# Reading a nanobody interface on an Undibacterium endonuclease domain

An arginine on a loop marks this site, a positive charge beside helices that present leucines and a tyrosine. The target is an endonuclease domain-containing protein from Undibacterium, possibly just one domain of it, and the binder is a nanobody. Every structure and binding effect here is computed, not measured.

Target sequence: MTVFNPHHPSKVPDDLKQYAREMRQNMPDAEQLLWYLLRNRRMAGAKFRRQHPVGRYILDFYCIEKSLAIELDGGQHSEQQAYDKSRDQFLTLQGIEVLRFWNNQMLSETESVLEMIYAKVTR

Starting nanobody: QVQLQESGGGLVQPGGSLRLSCAASGSTFGIVMMGWYRQAPGKQRELVAAIFDEGPLVYADSVKGRFTISRDNAKNTVYLQMNSLKPEDTAVYYCTAVGREGLKFYWGQGTQVTVSS

Backbone model:
């Protein structure tokens, strides 16, 4: 199963398209970095799973014990707003909290991202 | 606590090579990741390469095929071999280590790499 990330290519300005391509090109690196930091219960003993299906959606990382999902987003897609709302509403109904980071945020501010995850896990 | 000492930076022409070293000392048994981040003036810090205690390697797309991270476990030292250097690689390179307890980051002082004609 792949990470859910449908493209909505229409009407995106060219410079935003370039930034989105750059973020998608870094997506495997950001996801890989976070996984190897989370795996083996390294985050305060919490067990995270990769590519975890819930309904029709696939979560990047999911901790069942804390009902906490972590999502790495590769681009800004203003046209995806309705889909994101439907996904967020579905996950809220399942009792799942979602913590989102941009791929470049994960790669450039790794320590801060881990601190925010730690705070959620240990709450 | 973990202390990190970088070395190997310098000035090099485009297309050249450098090898960075980072020696870890102190409570090194609990290190789960060592790696390199870089920061160019006026830009955000970014990951360059990371190596985990279980052997996986992570590279930024911008350096794949040109940079190689490696480790000498006997010396608690990681290396970054940088080949085919470009002006875009100019930055301060920081060694990092991540400790198992709390995934705490430790940072070196940084070493300057300048790629210029």
């Amino acid at each position: 199963m792949t990470v859910f990330n449908p493209h909505h290519p229409s009407k995106v300005p060219d410079d935003l398209k370039q930034y989105a391509r750059e973020m998608r090109q870094n997506m495997p690196d950001a996801e890989q970095l976070l996984w190897y930091l989370l795996r083996n219960r390294r985050m305060a003993g919490a067990k995270f799973r990769r590519q975890h299906p819930v309904g029709r959606y696939i979560l990047d990382f999911y901790c069942i014990e804390k009902s906490l999902a972590i999502e790495l987003d590769g681009g800004q897609h203003s046209e995806q707003q309705a889909y994101d709302k439907s996904r967020d509403q579905f996950l809220t109904l399942q009792g799942i909290e979602v913590l989102r980071f941009w791929n470049n945020q994960m790669l450039s501010e790794t320590e801060s991202v881990l601190e925010m995850i730690y705070a959620k896990v240990t709450r | 606590q973990v202390q990190l000492q970088e070395s190997g930076g310098g000035l090099v022409q485009p297309g050249g090579s450098l090898r960075l070293s980072c020696a870890a000392s102190g409570s090194t048994f609990g290190i789960v990741m060592m790696g390199w981040y870089r920061q160019a003036p006026g830009k955000q810090r970014e990951l360059v390469a990371a190596i985990f205690d279980e052997g996986p390697l992570v590279y930024a797309d911008s350096v794949k095929g040109r940079f190689t991270i490696s480790r000498d476990n006997a010396k608690n030292t990681v290396y970054l071999q940088m080949n085919s250097l470009k002006p875009e690689d100019t930055a301060v390179y920081y060694c990092t280590a991540v400790g198992r307890e709390g995934l705490k980051f430790y940072w070196g002082q940084g070493t300057q790499v300048t790629v210029s004609s």

Numbering runs sequentially along each chain rather than by an antibody scheme. Residues belong to the nanobody unless called the target's. Each mutant is compared with the running best, initially the starting design.

## 1. What does F105→P do in CDR3?

It is predicted to weaken binding greatly. F105 rests against the target's helical T110, E111 and L114, whereas the mutant cannot be placed reliably. Proline removes the aromatic ring and constrains the backbone, and either could matter.

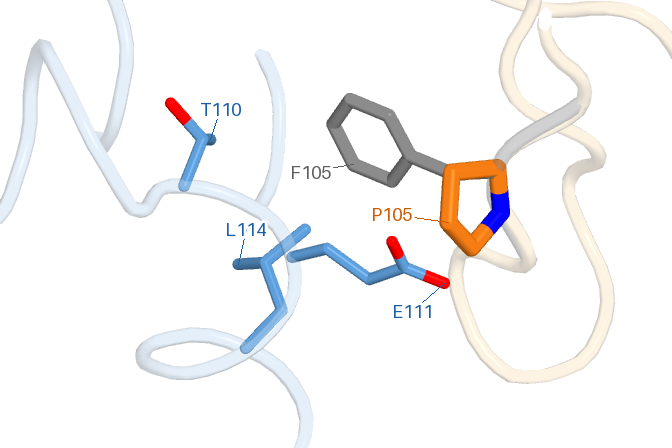
F105→P, with the mutant laid onto the earlier pose, shows the old side chain in gray, the new in orange, and target T110, E111 and L114 in blue. These views use one predicted model apiece and draw its polar contacts as dashes; only those that persist from model to model count as bonds in the text.

## 2. How does F52→Y fare in CDR2?

This mutant is expected to be a much weaker binder. F52 lies against target Y36 and L37, but tyrosine yields no trustworthy arrangement. Its added hydroxyl may be costly to bury on this greasy patch.

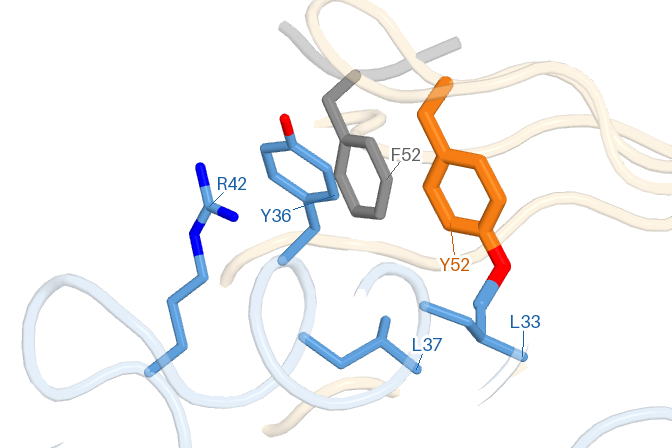
F52→Y is shown with target L33, Y36, L37 and R42.

## 3. What about L103→Y in CDR3?

The change is computed to be unfavorable. L103 nestles among target L37, R42, M43 and L114. Tyrosine keeps those neighbors and adds a hydrogen bond to the target's L37 backbone, which apparently does not repay the cost of fitting a larger, rigid side chain.

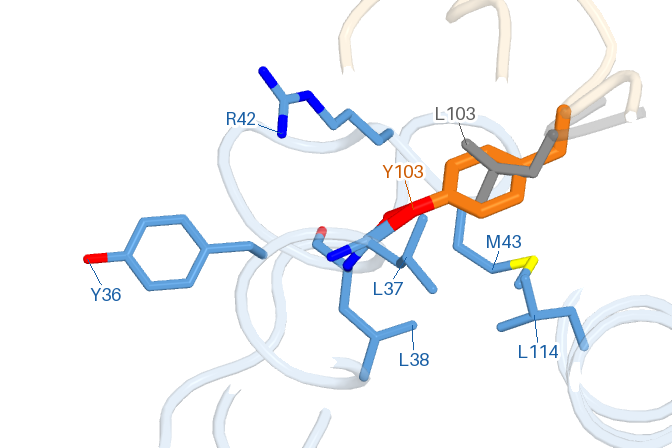
L103→Y appears among target Y36, L37, L38, R42, M43 and L114.

## 4. What follows from F105→T?

Threonine is expected to hurt. Of the ring's target partners, it keeps E111 but loses T110 and L114. M33 gains contact with target L37, seemingly too little to offset the uncovered helix surface.

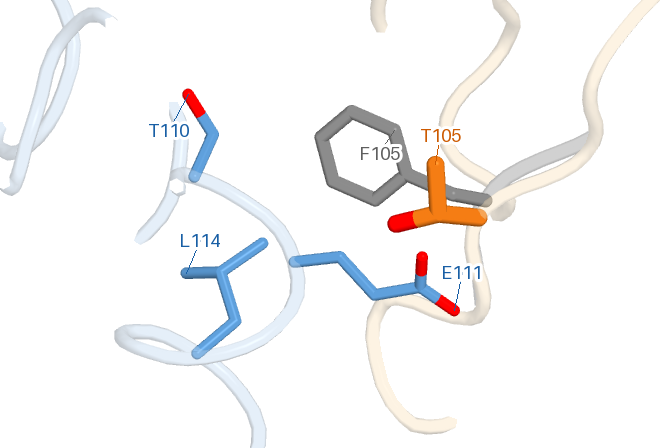
F105→T is shown beside target T110, E111 and L114.

## 5. Does M33→Q matter in CDR1?

It is predicted to be tolerated, with no clear gain. Methionine only grazes target L33 and L37, and glutamine just brushes the former, so there is probably little to lose. The running best keeps methionine.

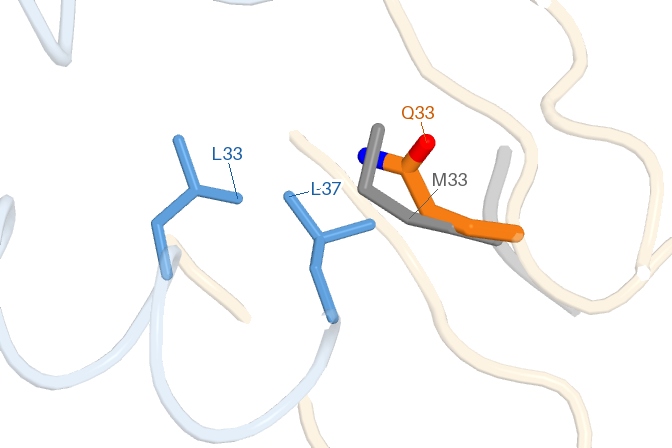
M33→Q appears with target L33 and L37.

## 6. How does L103→F compare?

Phenylalanine is predicted to be severely damaging. Leucine's contacts with target L37, R42, M43 and L114 give way to an uncertain placement. Both aromatic replacements fare poorly, suggesting a shape problem, though the contacts do not explain why this one fares worse.

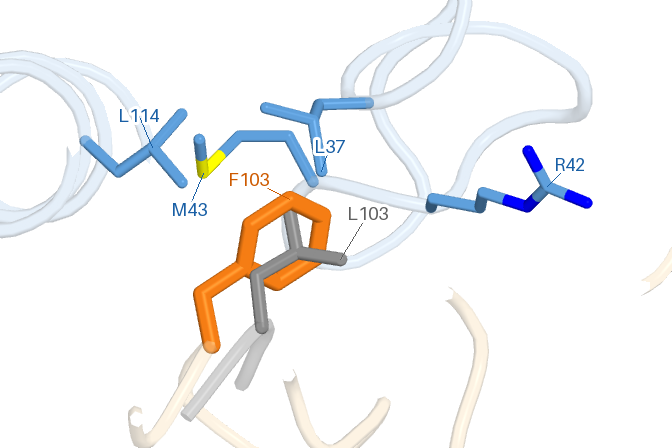
L103→F is drawn with target L37, R42, M43 and L114.

## 7. What happens with F105→G?

A far weaker binder is expected. Glycine has no side chain to cover target T110, E111 and L114, and makes no lasting contact. Framework Q44 also stops resting on target S108, hinting that the disturbance spreads.

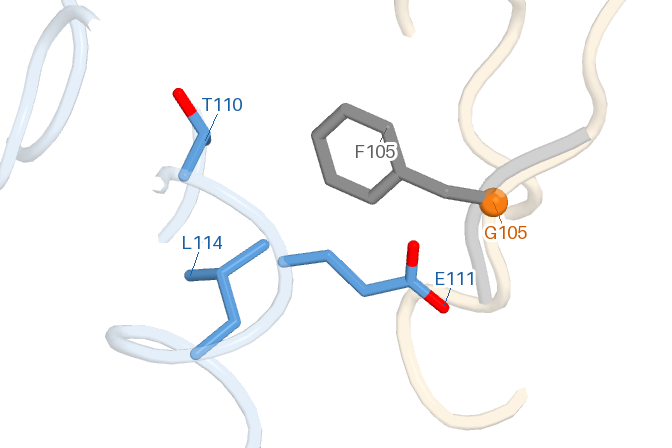
F105→G appears beside target T110, E111 and L114.

## 8. What is the effect of F52→I?

It is computed to be about neutral and is not kept. Isoleucine retains target Y36 and trades target L37 for L33, while M33 settles against both leucines. These gains may balance the loss of D53's salt bridge to target R42 and V98's contact with target L37.

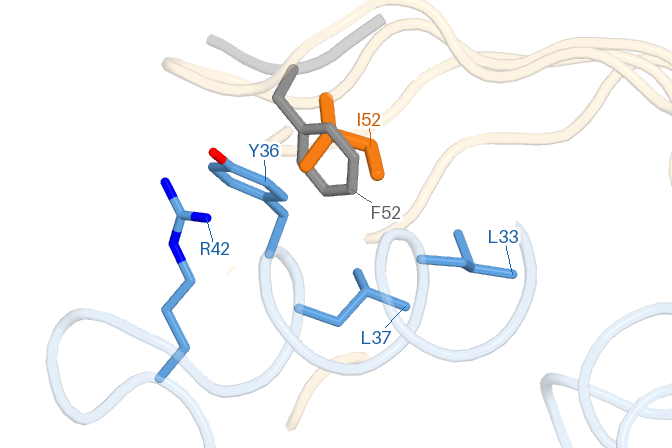
F52→I is shown with target L33, Y36, L37 and R42.

## 9. How does CDR3 respond to V98→A?

The change is predicted to weaken binding. Valine leans on target L37, which the shorter alanine scarcely reaches. L103 also loses target M43, so valine may help position the loop.

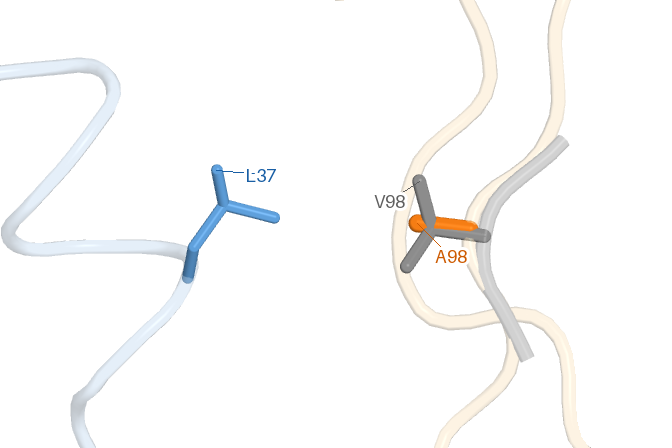
V98→A is drawn with target L37.

## 10. What does a different ring, F105→H, bring?

Histidine is computed to be highly unfavorable. Where phenylalanine covers target T110, E111 and L114, the mutant finds no dependable binding position. A smaller, more polar ring seems a poor substitute against this surface.

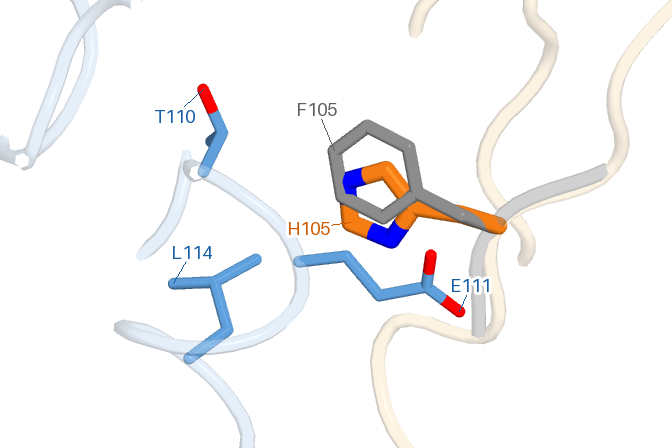
F105→H, with the mutant laid onto the earlier pose, appears with target T110, E111 and L114.

## 11. Where does F52→V lead?

Valine is predicted to be tolerated, without displacing the running best. It holds target Y36 but lets go of target L37, and M33 again meets target L33 and L37, perhaps compensating. D53's salt bridge and V98's contact disappear as with isoleucine, along with the backbone hydrogen bond between L47 and target L107.

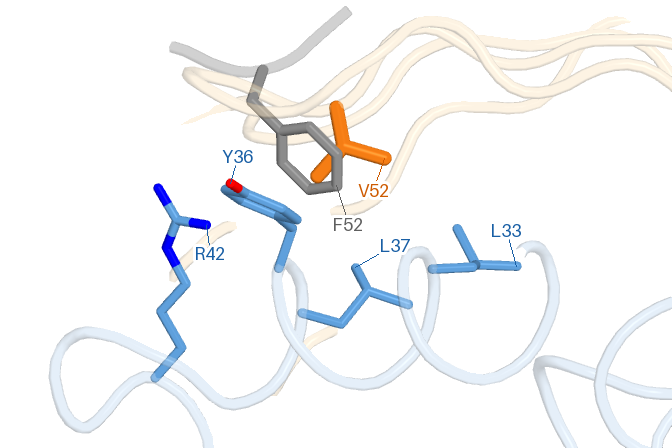
F52→V appears with target L33, Y36, L37 and R42.

## 12. And F105→N?

Asparagine is expected to hurt badly. No convincing complex emerges to replace the ring's contacts with target T110, E111 and L114. As with the other changes here, the likely cost is the loss of a broad nonpolar face.

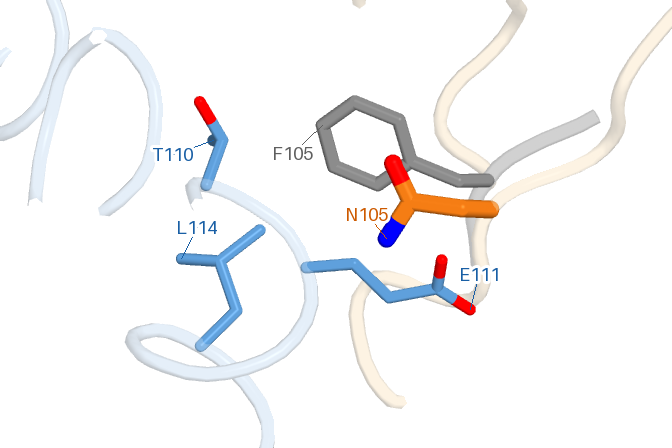
F105→N is drawn with target T110, E111 and L114.

## 13. How does a flexible chain, F52→M, behave?

This mutant is expected to be a weaker binder. Methionine keeps target Y36 but not L37. V32 and D53 gain backbone-involving hydrogen bonds with target Y36, and M33 meets target L33. However, D53's salt bridge goes, V98 leaves target L37, and P56 leaves target Y36. The tolerated branched residues share the first two losses, so the rearrangement around target Y36 may be the difference.

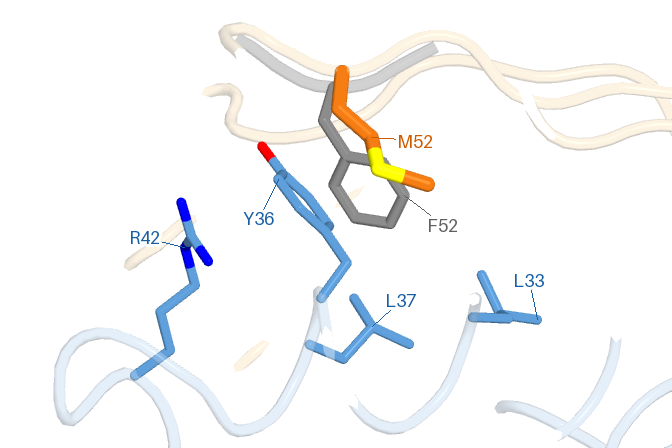
F52→M is shown with target L33, Y36, L37 and R42.

## 14. What comes of G99→L in CDR3?

It is predicted to strengthen binding, and the mutant becomes the running best. Neither residue touches the target consistently, and V98 loses target L37, so contacts do not explain the gain. Replacing flexible glycine might steady the loop.

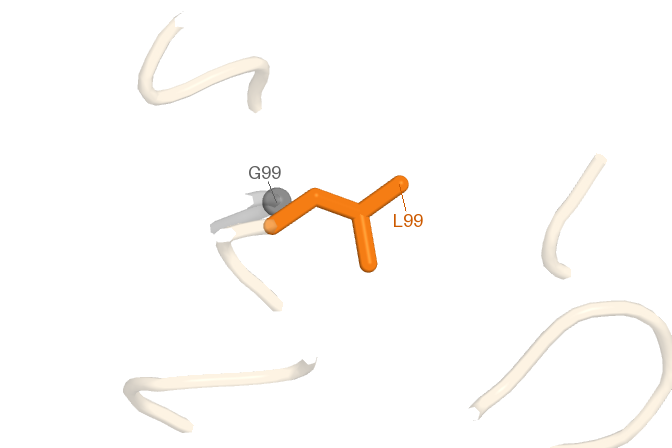
G99→L is shown with no target residue near enough to draw.

## 15. Does V32→I make a difference in CDR1?

Predicted binding stays about level with the running best, which now carries L99. Both side chains lie against target R42, and the extra carbon appears to add little. Valine stays.

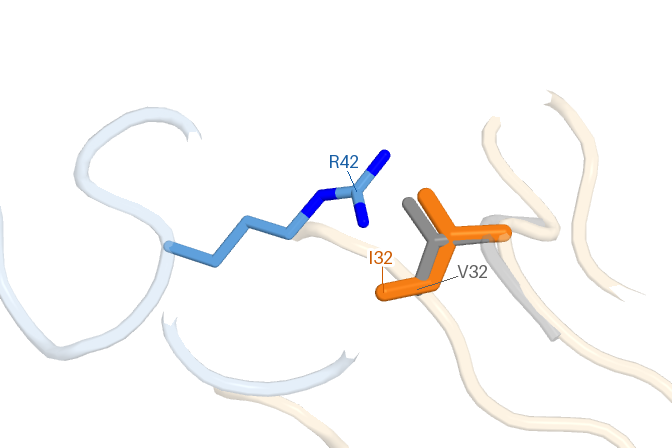
V32→I appears beside target R42.

## 16. What does removing a charge with R100→N do?

The change is computed to be roughly neutral and is not kept. In CDR3, R100 sits near the similarly positive target R42, whereas asparagine merely skims it. The repulsion may be mild, since flexible charged side chains can be screened by water.

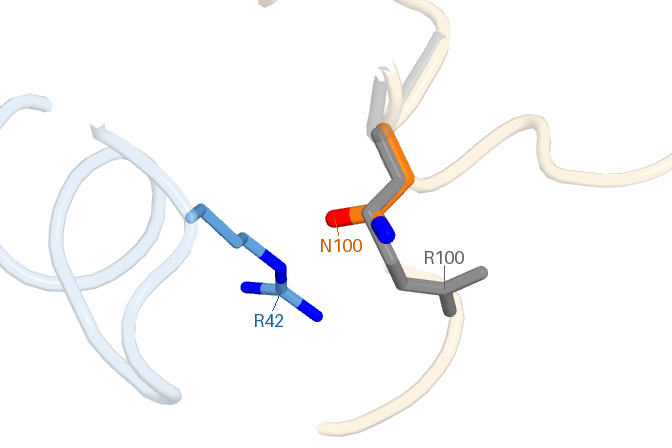
R100→N is drawn with target R42.

## 17. How does P56→A play out in CDR2?

Alanine is predicted to be advantageous and joins L99 in the running best. Like proline, it rests on target Y36. Elsewhere, R45 gains a backbone hydrogen bond with target S108, F52 loses a contact with target L33, and W107 loses its hydrogen bond to target E111. Releasing proline's constraint may let the nanobody seat differently.

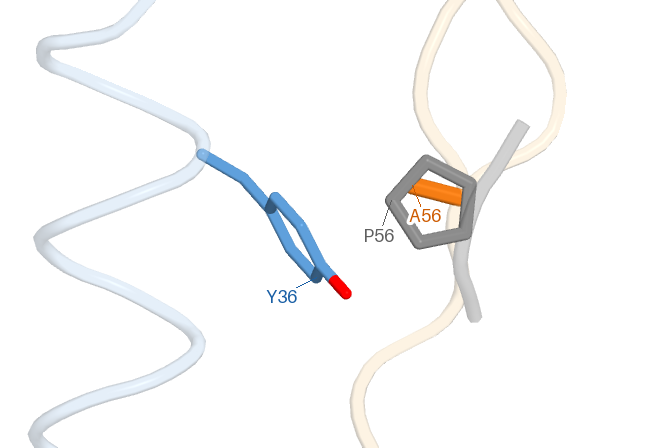
P56→A, with the old binder laid onto the new pose, appears with target Y36.

## 18. What does F52→Y do alongside A56 and L99?

It is predicted to weaken binding, so phenylalanine stays. Tyrosine keeps target Y36 and L37 and hydrogen bonds to the target's L33 backbone, while L47 gains target L33 and L103 gains target L37. The penalty is smaller than in mutant 2, but accommodating the hydroxyl may still cost more than these contacts return.

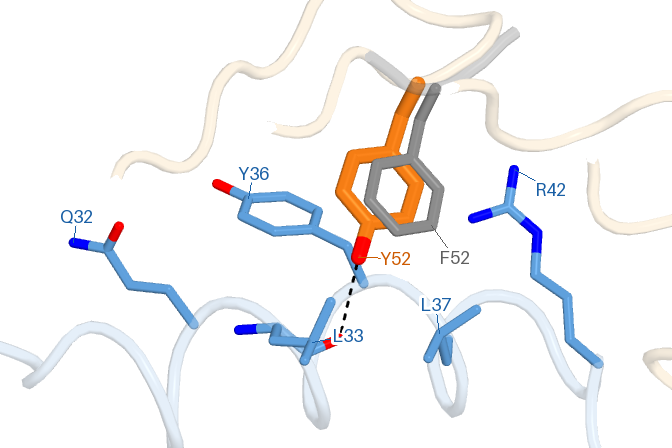
F52→Y is shown with target Q32, L33, Y36, L37 and R42.

## What does this target want from a binder?

The overall best carries G99→L and P56→A and is expected to be a much stronger binder than the start.

Final nanobody: QVQLQESGGGLVQPGGSLRLSCAASGSTFGIVMMGWYRQAPGKQRELVAAIFDEGALVYADSVKGRFTISRDNAKNTVYLQMNSLKPEDTAVYYCTAVLREGLKFYWGQGTQVTVSS

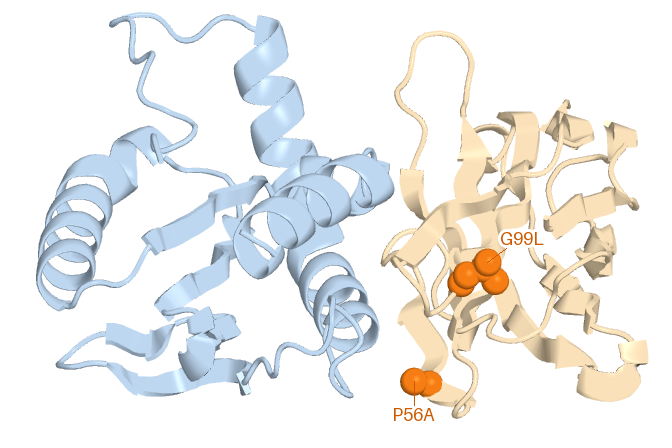
The final complex shows the target in pale blue, the binder in pale orange, and the side chains changed by G99→L and P56→A as orange spheres.

In this confidently modelled interface, F105 covers target T110, E111 and L114, L103 meets target R42, M43 and L114, and F52 lies against target Y36 and L37. Acidic D53 and E54 form salt bridges with target R42, and E54 also reaches target R39. Framework Y37, Q44, R45 and L47 hydrogen bond along the target's L107 to T110 stretch.

The predictions favor phenylalanine at nanobody position 105, leucine at 103, and phenylalanine at 52, where branched isoleucine or valine is tolerated in the starting design. They prefer valine to alanine at 98, leucine to glycine at 99, and alanine to proline at 56. They disfavor smaller or polar residues at 105, aromatic rings at 103, and methionine or tyrosine at 52, even where a replacement offers an extra hydrogen bond.